# Exploring a minibinder against lipoyl(octanoyl) transferase

The target is lipoyl(octanoyl) transferase from Streptophytina.

Target sequence: MVAGKRLEVWRMRGLVKYAESELLQRQLVERRRQGSADVLLSLQHPPTFTVGKRRTLHNLLASPAELKAIGAEVHITERGGDITYHGPGQAVLYPILGLRELRVGVRAFVERLEDVMVDVCKFHGVNARGRMDKETGVWVEGLRKIGAIGVKVSSGSITSHGLAFNINPDLVYFDHIVPCGIRDKEVTSLRKEISPVVPDAEEVTEQLIQSLAKQFGFEAVVDMEPL

Starting binder: MSEEEKEELKKRKEEFEKIKEELKKASTEEEFNALLEALIELFYEVFSVEDDDEEKLEVAEEVFRLIKKVAKLRERARRAAQ

Computed backbone of the complex, before any changes:
Amino acid sequence: MVAGKRLEVWRMRGLVKYAESELLQRQLVERRRQGSADVLLSLQHPPTFTVGKRRTLHNLLASPAELKAIGAEVHITERGGDITYHGPGQAVLYPILGLRELRVGVRAFVERLEDVMVDVCKFHGVNARGRMDKETGVWVEGLRKIGAIGVKVSSGSITSHGLAFNINPDLVYFDHIVPCGIRDKEVTSLRKEISPVVPDAEEVTEQLIQSLAKQFGFEAVVDMEPL
Amino acid sequence: MSEEEKEELKKRKEEFEKIKEELKKASTEEEFNALLEALIELFYEVFSVEDDDEEKLEVAEEVFRLIKKVAKLRERARRAAQ
Repeated sequence: MVAGKRLEVWRMRGLVKYAESELLQRQLVERRRQGSADVLLSLQHPPTFTVGKRRTLHNLLASPAELKAIGAEVHITERGGDITYHGPGQAVLYPILGLRELRVGVRAFVERLEDVMVDVCKFHGVNARGRMDKETGVWVEGLRKIGAIGVKVSSGSITSHGLAFNINPDLVYFDHIVPCGIRDKEVTSLRKEISPVVPDAEEVTEQLIQSLAKQFGFEAVVDMEPL
Repeated sequence: MSEEEKEELKKRKEEFEKIKEELKKASTEEEFNALLEALIELFYEVFSVEDDDEEKLEVAEEVFRLIKKVAKLRERARRAAQ
């Protein structure tokens, strides 16, 4: 097969348990190390708090009893960044990419992930930016976080984890954490920013996928069967 | 709770007691970091949103409270070392 640079996109249906997605990511990283195509996982999680390699579980404000009452899982992960929330209405994109072949350093990789979300915000008339000093992610008017980034780079310069974009999640869940140690910043969603217009989650997710393919120079997007 | 689950919980309680004993001796940021890592791993092993066992939840609560306490001690040690 002779083809240009391809991105396999796995659009997963329903809510995907965090542990299942993490196992799948580990498998895809190994496949990529062995020479398989670049992959993008597109999914949403059930209510889940994740803690990165800095192990900031103490920034979880909800007690175990409160976590059970709201049905939220907790997972310890190897991604960069501090504690965050995932849940229904948040688009999660996990690019499993070889950085050497893309000729992209880790810092530039993160910045391009921010650019993906900024592009989608711009499409919807939302003034957002990334590249904030010391505050990774995408911020509406520099104050309200609409997208989070946490990545892991494995042996062979292969990425995993990625971005989480707030389309219309229940933002109350963010009240249970002190994200990135920043107490005076707010969290928002596309739905909140463009109210009373109601965003179509599938349309926004597709916009994120296409922007990611563009930002990294993929010529073709190949759809794979959902899991 | 099954016999296997009871034995696993007993093991986790023993780990928790050992960590509490080590905490009595700890004073440096590095020592508190090690204890936090152990406590966070223990929390992850004990806590399940889907498990309705009250004894497991009680242990998870105690571990969680200690995580918060040790994090404060670590911060005090960090400030004292500058």

Every structure here, like every gain, loss or neutral effect, is a computational estimate rather than a measurement.

## 1. F47K + V49Y

What happens with lysine and tyrosine in the binder's loop?

Result: The pair is expected to hurt. Binder F47 rests against target P64, L67 and K68, while its replacement only hydrogen-bonds to the backbone of target V74. Binder position 49 loses its hold on target K68, G71 and A72. The loop probably needs that nonpolar packing.

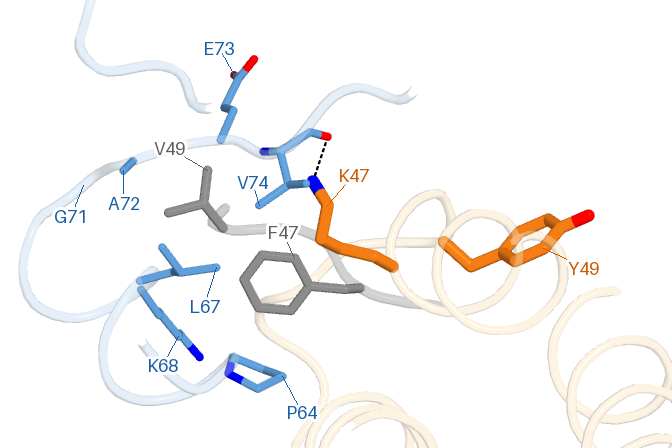
F47K + V49Y near target P64, L67, K68 and V74, with old side chains gray, new ones orange and target residues blue. Here and below, any dashes link polar atoms that lie close in one sampled model; the text counts only contacts that most of the models share.

## 2. F43H + A71K

How does the binder fare with histidine in helix 2 and lysine in helix 3?

Result: It underperforms badly in silico, and no reliable complex emerges. Originally, binder F43 meets target L57, P64 and V74, and binder A71 touches target H58. Histidine may be too polar for the first patch, though either change could be responsible.

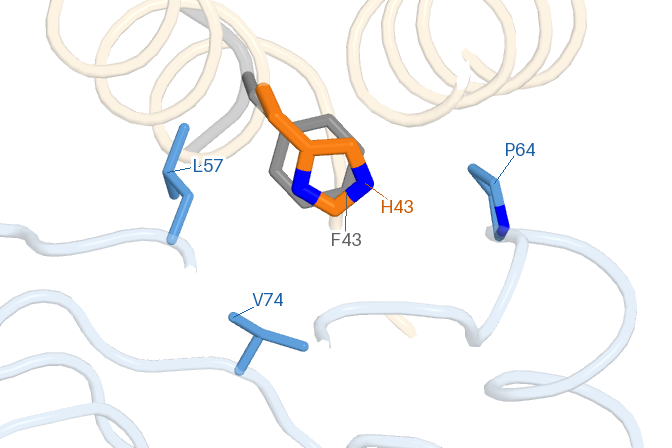
F43H beside target L57, P64 and V74.

## 3. D51T + E61R

What if two acidic residues, in the loop and helix 3, become threonine and arginine?

Result: A large predicted loss, leaving the binder's placement uncertain. In the running best, binder D51 makes a backbone hydrogen bond with target K68. Binder E61 lies against target P64 and bonds to the backbone of target A65. Exposed backbone NH groups at the start of a helix often favor acidic partners, so arginine may be mismatched here.

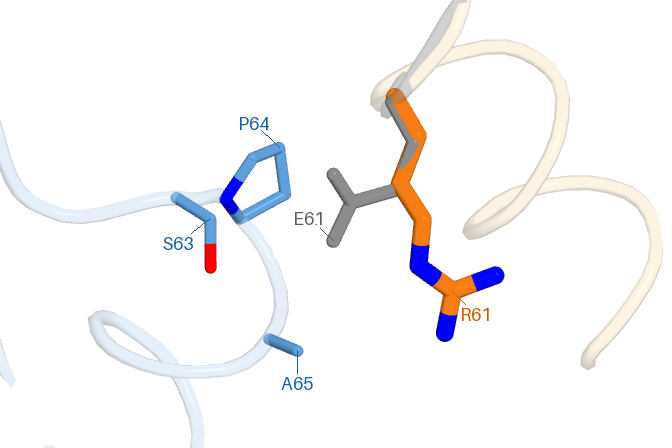
E61R beside target S63, P64 and A65.

## 4. A60K

What does lysine do in place of this helix 3 alanine?

Result: The variant is expected to be a weaker binder. Both side chains touch target P64, but binder F47 and V49 now lose contacts with target K68, and the latter also leaves target G71. The longer side chain may nudge the loop aside.

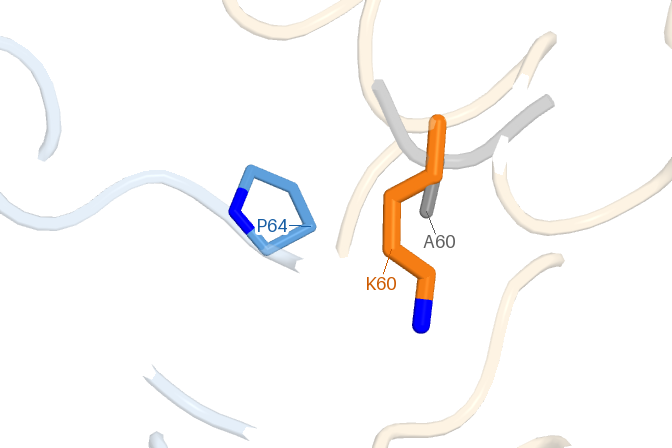
A60K next to target P64.

## 5. L57W

How does tryptophan compare with leucine in helix 3?

Result: It is expected to hurt severely. Binder L57 fits against target P64 and K68, whereas the variant cannot be placed with confidence. The double ring is plausibly too bulky for that space.

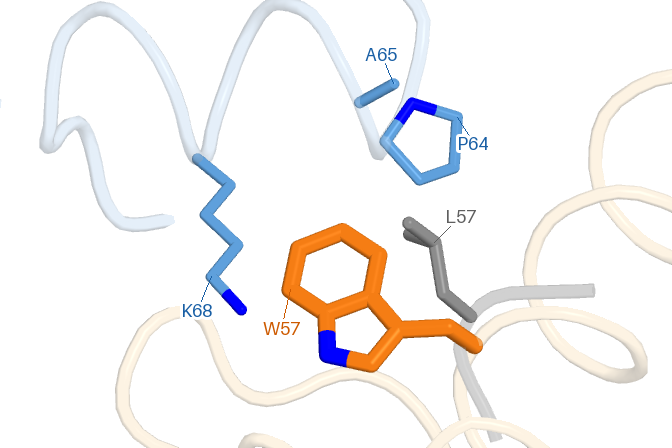
L57W near target P64, A65 and K68.

## 6. A71H + R74N

What about histidine and asparagine late in helix 3?

Result: The prediction is essentially unchanged, and the starting design remains the running best. Histidine keeps alanine's contact with target H58, while asparagine gives up only arginine's faint brush with the same residue.

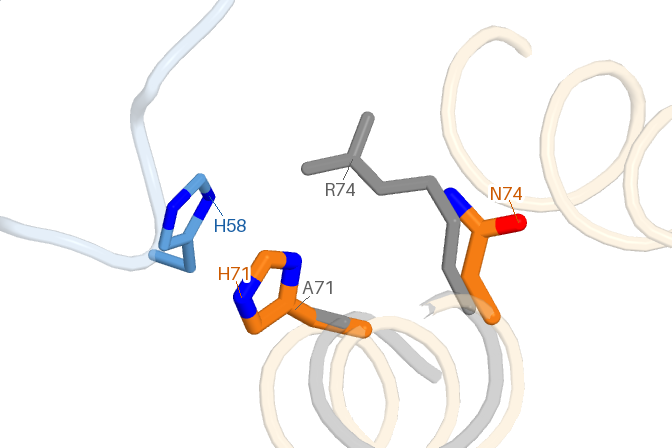
A71H + R74N around target H58.

## 7. D51W + E61D

What follows from a loop tryptophan and a shorter acid in helix 3?

Result: A predicted loss. Binder position 51 keeps its backbone hydrogen bond to target K68. Binder D61, however, only grazes target S63 and P64 and no longer bonds to target A65. Glutamate's extra carbon may provide necessary reach, although the changes are not tested separately.

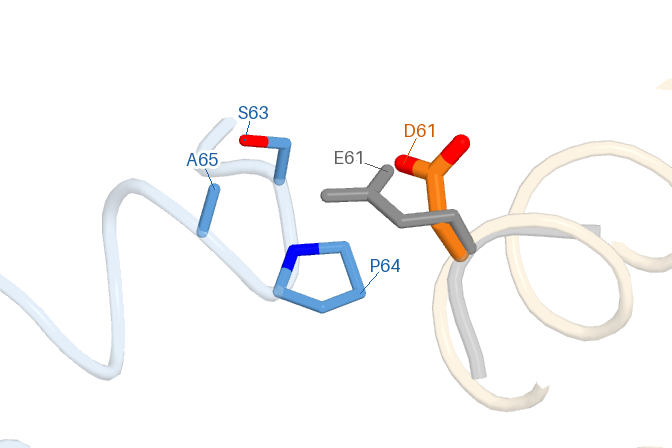
E61D beside target S63, P64 and A65.

## 8. E61N + I67F

How do asparagine and phenylalanine fare together in helix 3?

Result: This is expected to be a much weaker binder, with no dependable bound structure. Asparagine lacks both the charge and the length that binder E61 brings to target P64 and A65. Phenylalanine could also crowd target H58, where binder I67 normally sits.

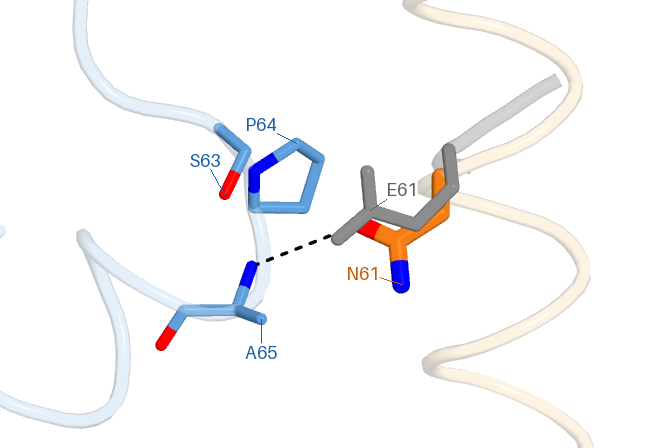
E61N near target S63, P64 and A65.

## 9. E50D + F64Y

What if a loop acid shortens and a helix 3 ring acquires a hydroxyl?

Result: The variant underperforms in silico. Binder position 50 loses its salt bridge to target K17 yet stays near the like charge of target E73. The tyrosine bonds to the backbone of target L60 but no longer covers target A62 and S63. Binder K68 loses its bonds to the backbone of target H58 and L60, perhaps displaced by the hydroxyl.

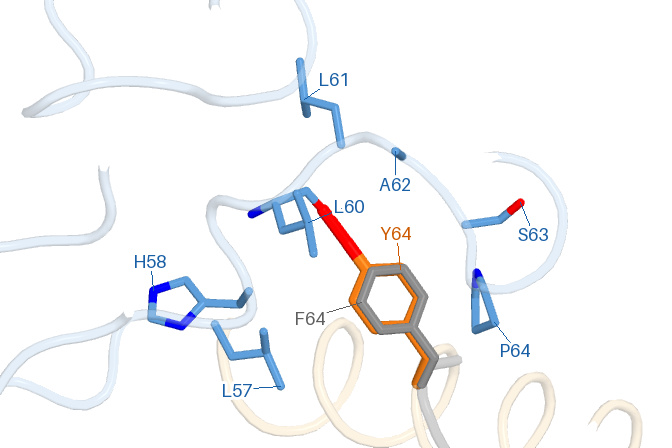
F64Y among target H58, L60, A62, S63 and P64.

## 10. D51S + R74Y

What do serine in the loop and tyrosine in helix 3 bring?

Result: They are expected to be neutral and are not kept. Serine preserves the backbone bond to target K68. Tyrosine reaches target R54 and R55, but helix 2 trades contacts, with binder F43 leaving target L57, for example. These shifts may cancel out.

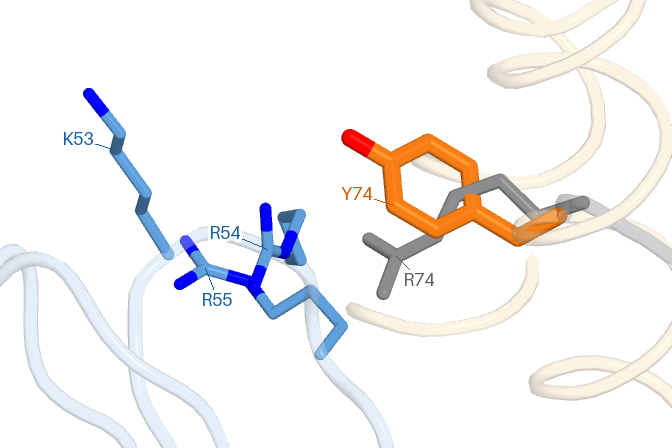
R74Y near target K53, R54 and R55, with the old binder laid onto the new pose.

## 11. F43W + I67V

How does a larger ring in helix 2 combine with a smaller branched residue in helix 3?

Result: The variant outperforms in silico and becomes the running best. Binder W43 retains phenylalanine's contacts with target L57, P64 and V74 and adds target L67, while binder V67 still meets target H58. Fuller coverage of the hydrophobic patch is a plausible reason, but neither change can take sole credit.

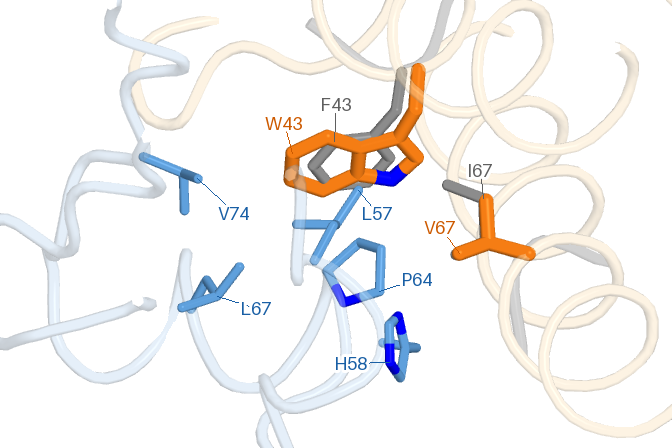
F43W + I67V against target L57, H58, P64, L67 and V74.

## 12. E41D

Does shortening this helix 2 acid matter?

Result: It is expected to help and is carried forward. Binder E41 has no lasting target contact, but D41 forms a salt bridge with target R55, as binder E37 now does too. This charge pairing apparently outweighs lost contacts with target H75 and I76.

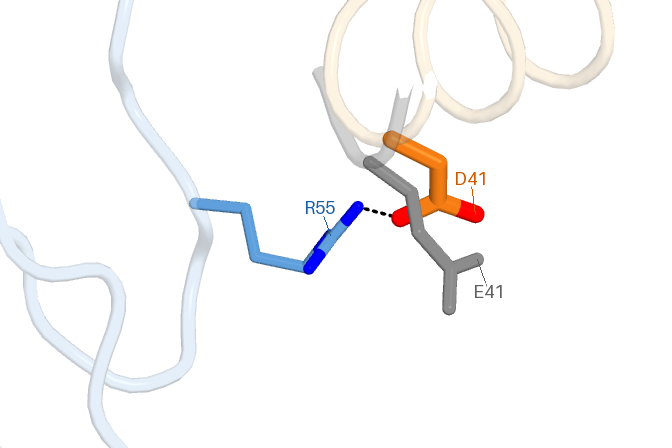
E41D next to target R55.

## 13. E3G

What does glycine do near the start of helix 1?

Result: There is no appreciable predicted difference, so the running best stands. Neither residue holds on to the target, which probably explains the indifference.

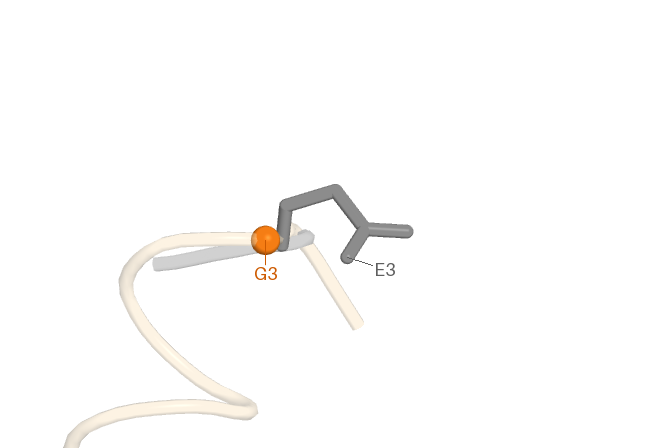
E3G, with no target residue close enough to draw.

## 14. V67P

How does helix 3 respond to proline?

Result: The predicted loss is large, and no convincing binding arrangement remains. Binder V67 leans on target H58 from within the helix. Proline lacks the backbone NH needed for helical hydrogen bonding, so it probably distorts this stretch.

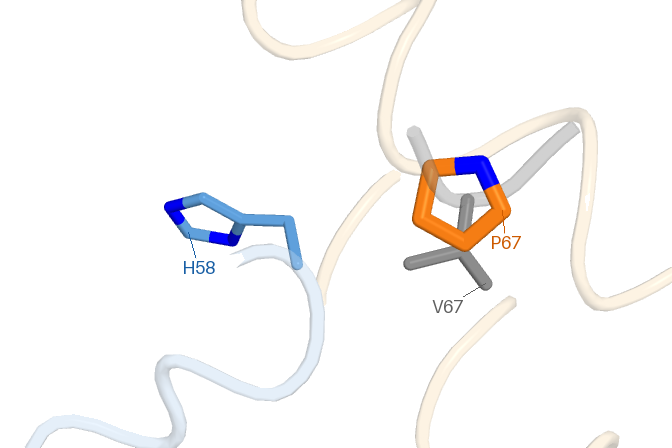
V67P next to target H58.

## 15. Y44I + V49I

What happens with isoleucine in both helix 2 and the loop?

Result: The variant is expected to be a weaker binder. Binder position 44 keeps target I76 but loses target H75. Binder I49 merely skims target K68, whereas valine bonds to it and covers target G71 through E73. Binder E50 and D51 also lose their links, suggesting the loop is unseated.

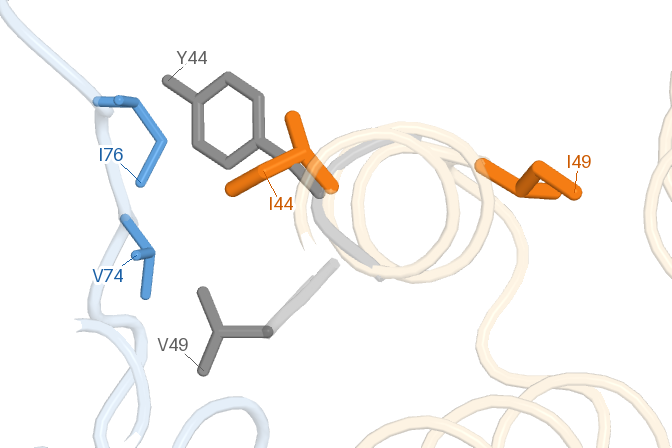
Y44I + V49I with target V74 and I76, the old binder laid onto the new pose.

## 16. E37N + Y44D

What if helix 2 gives up one acid and acquires another?

Result: A predicted gain, making this the running best. Binder N37 replaces a salt bridge to target R55 with backbone and side-chain hydrogen bonds. Binder D44 touches target I76 but not H75, and binder V67 now reaches target L57. The new bonds may contribute, though the pairing leaves the cause open.

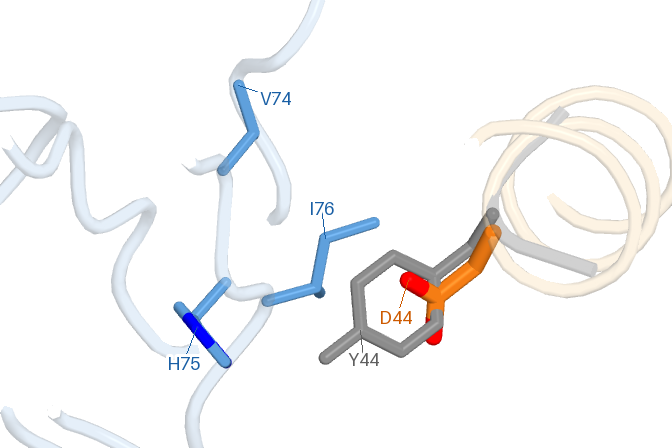
Y44D beside target V74, H75 and I76.

## 17. W43L

How does leucine compare with tryptophan in helix 2?

Result: It underperforms by a wide margin in silico. Binder W43 spans target L57, P64, L67 and V74, and leucine holds none of them steadily. The salt bridge from binder D41 to target R55 also disappears. Hydrophobicity alone seems insufficient without a large ring.

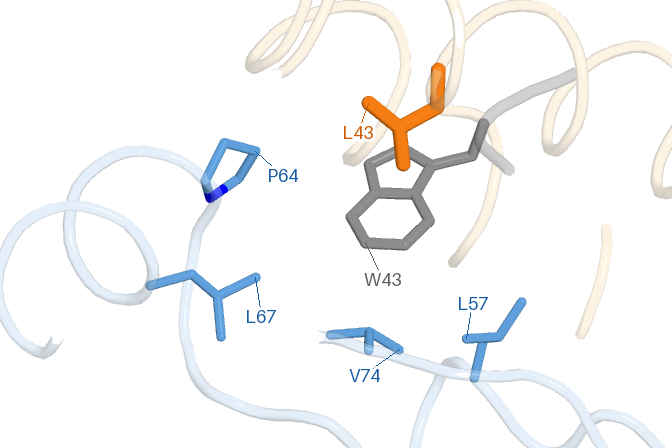
W43L facing target L57, P64, L67 and V74.

## 18. E50Q + F64A

What comes of glutamine in the loop and alanine in helix 3?

Result: The pair is expected to hurt greatly, leaving no trustworthy model of the complex. Glutamine cannot form binder E50's salt bridge with target K17, and alanine removes the ring lying across target L57, L60, S63 and P64. Either loss could matter.

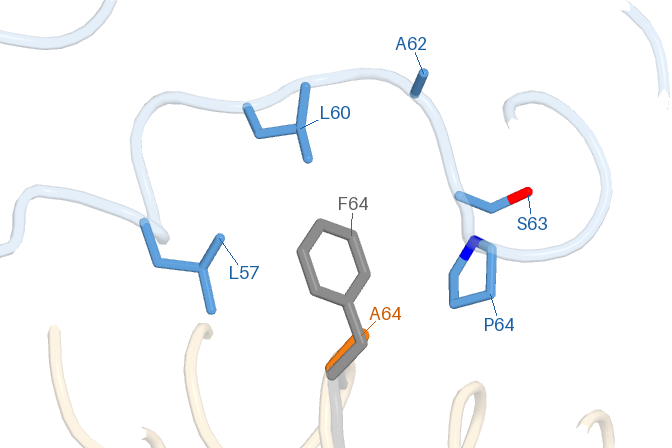
F64A near target L57, L60, S63 and P64, with the variant laid onto the earlier design's pose.

## What this target wants

The best design is variant 16, carrying E37N + D41 from the E41D change, F43W, Y44D and I67V. It is expected to be a much stronger binder than the start, and its interface is confidently predicted.

Final binder: MSEEEKEELKKRKEEFEKIKEELKKASTEEEFNALLNALIDLWDEVFSVEDDDEEKLEVAEEVFRLVKKVAKLRERARRAAQ

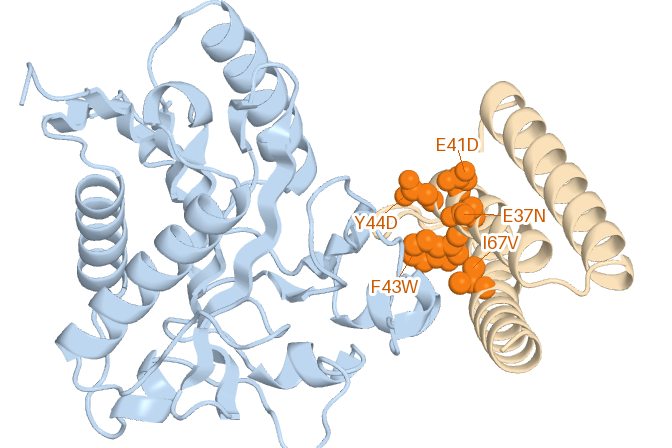
The final complex, with the target pale blue, the binder pale orange and side chains that differ from the start as orange spheres.

The predictions favor a nonpolar core around target P64. On the binder, that means a large aromatic at 43, phenylalanines at 47 and 64, leucine at 57 and a small alanine at 60. Valines at binder 49 and 67 extend the packing toward target G71 and H58, respectively.

Around this core, they favor well-placed polar groups: binder N37 and D41 at target R55, binder E50 at target K17, and binder D52 at target K68. Binder E61 and K68 use their long side chains to reach the target's backbone. Binder positions 3, 51, 71 and 74 appear more tolerant.

Single changes to the binder argue against leucine at 43, tryptophan at 57, lysine at 60 and proline at 67. Paired changes suggest, less directly, leaving binder F47, V49, E50, E61 and F64 intact.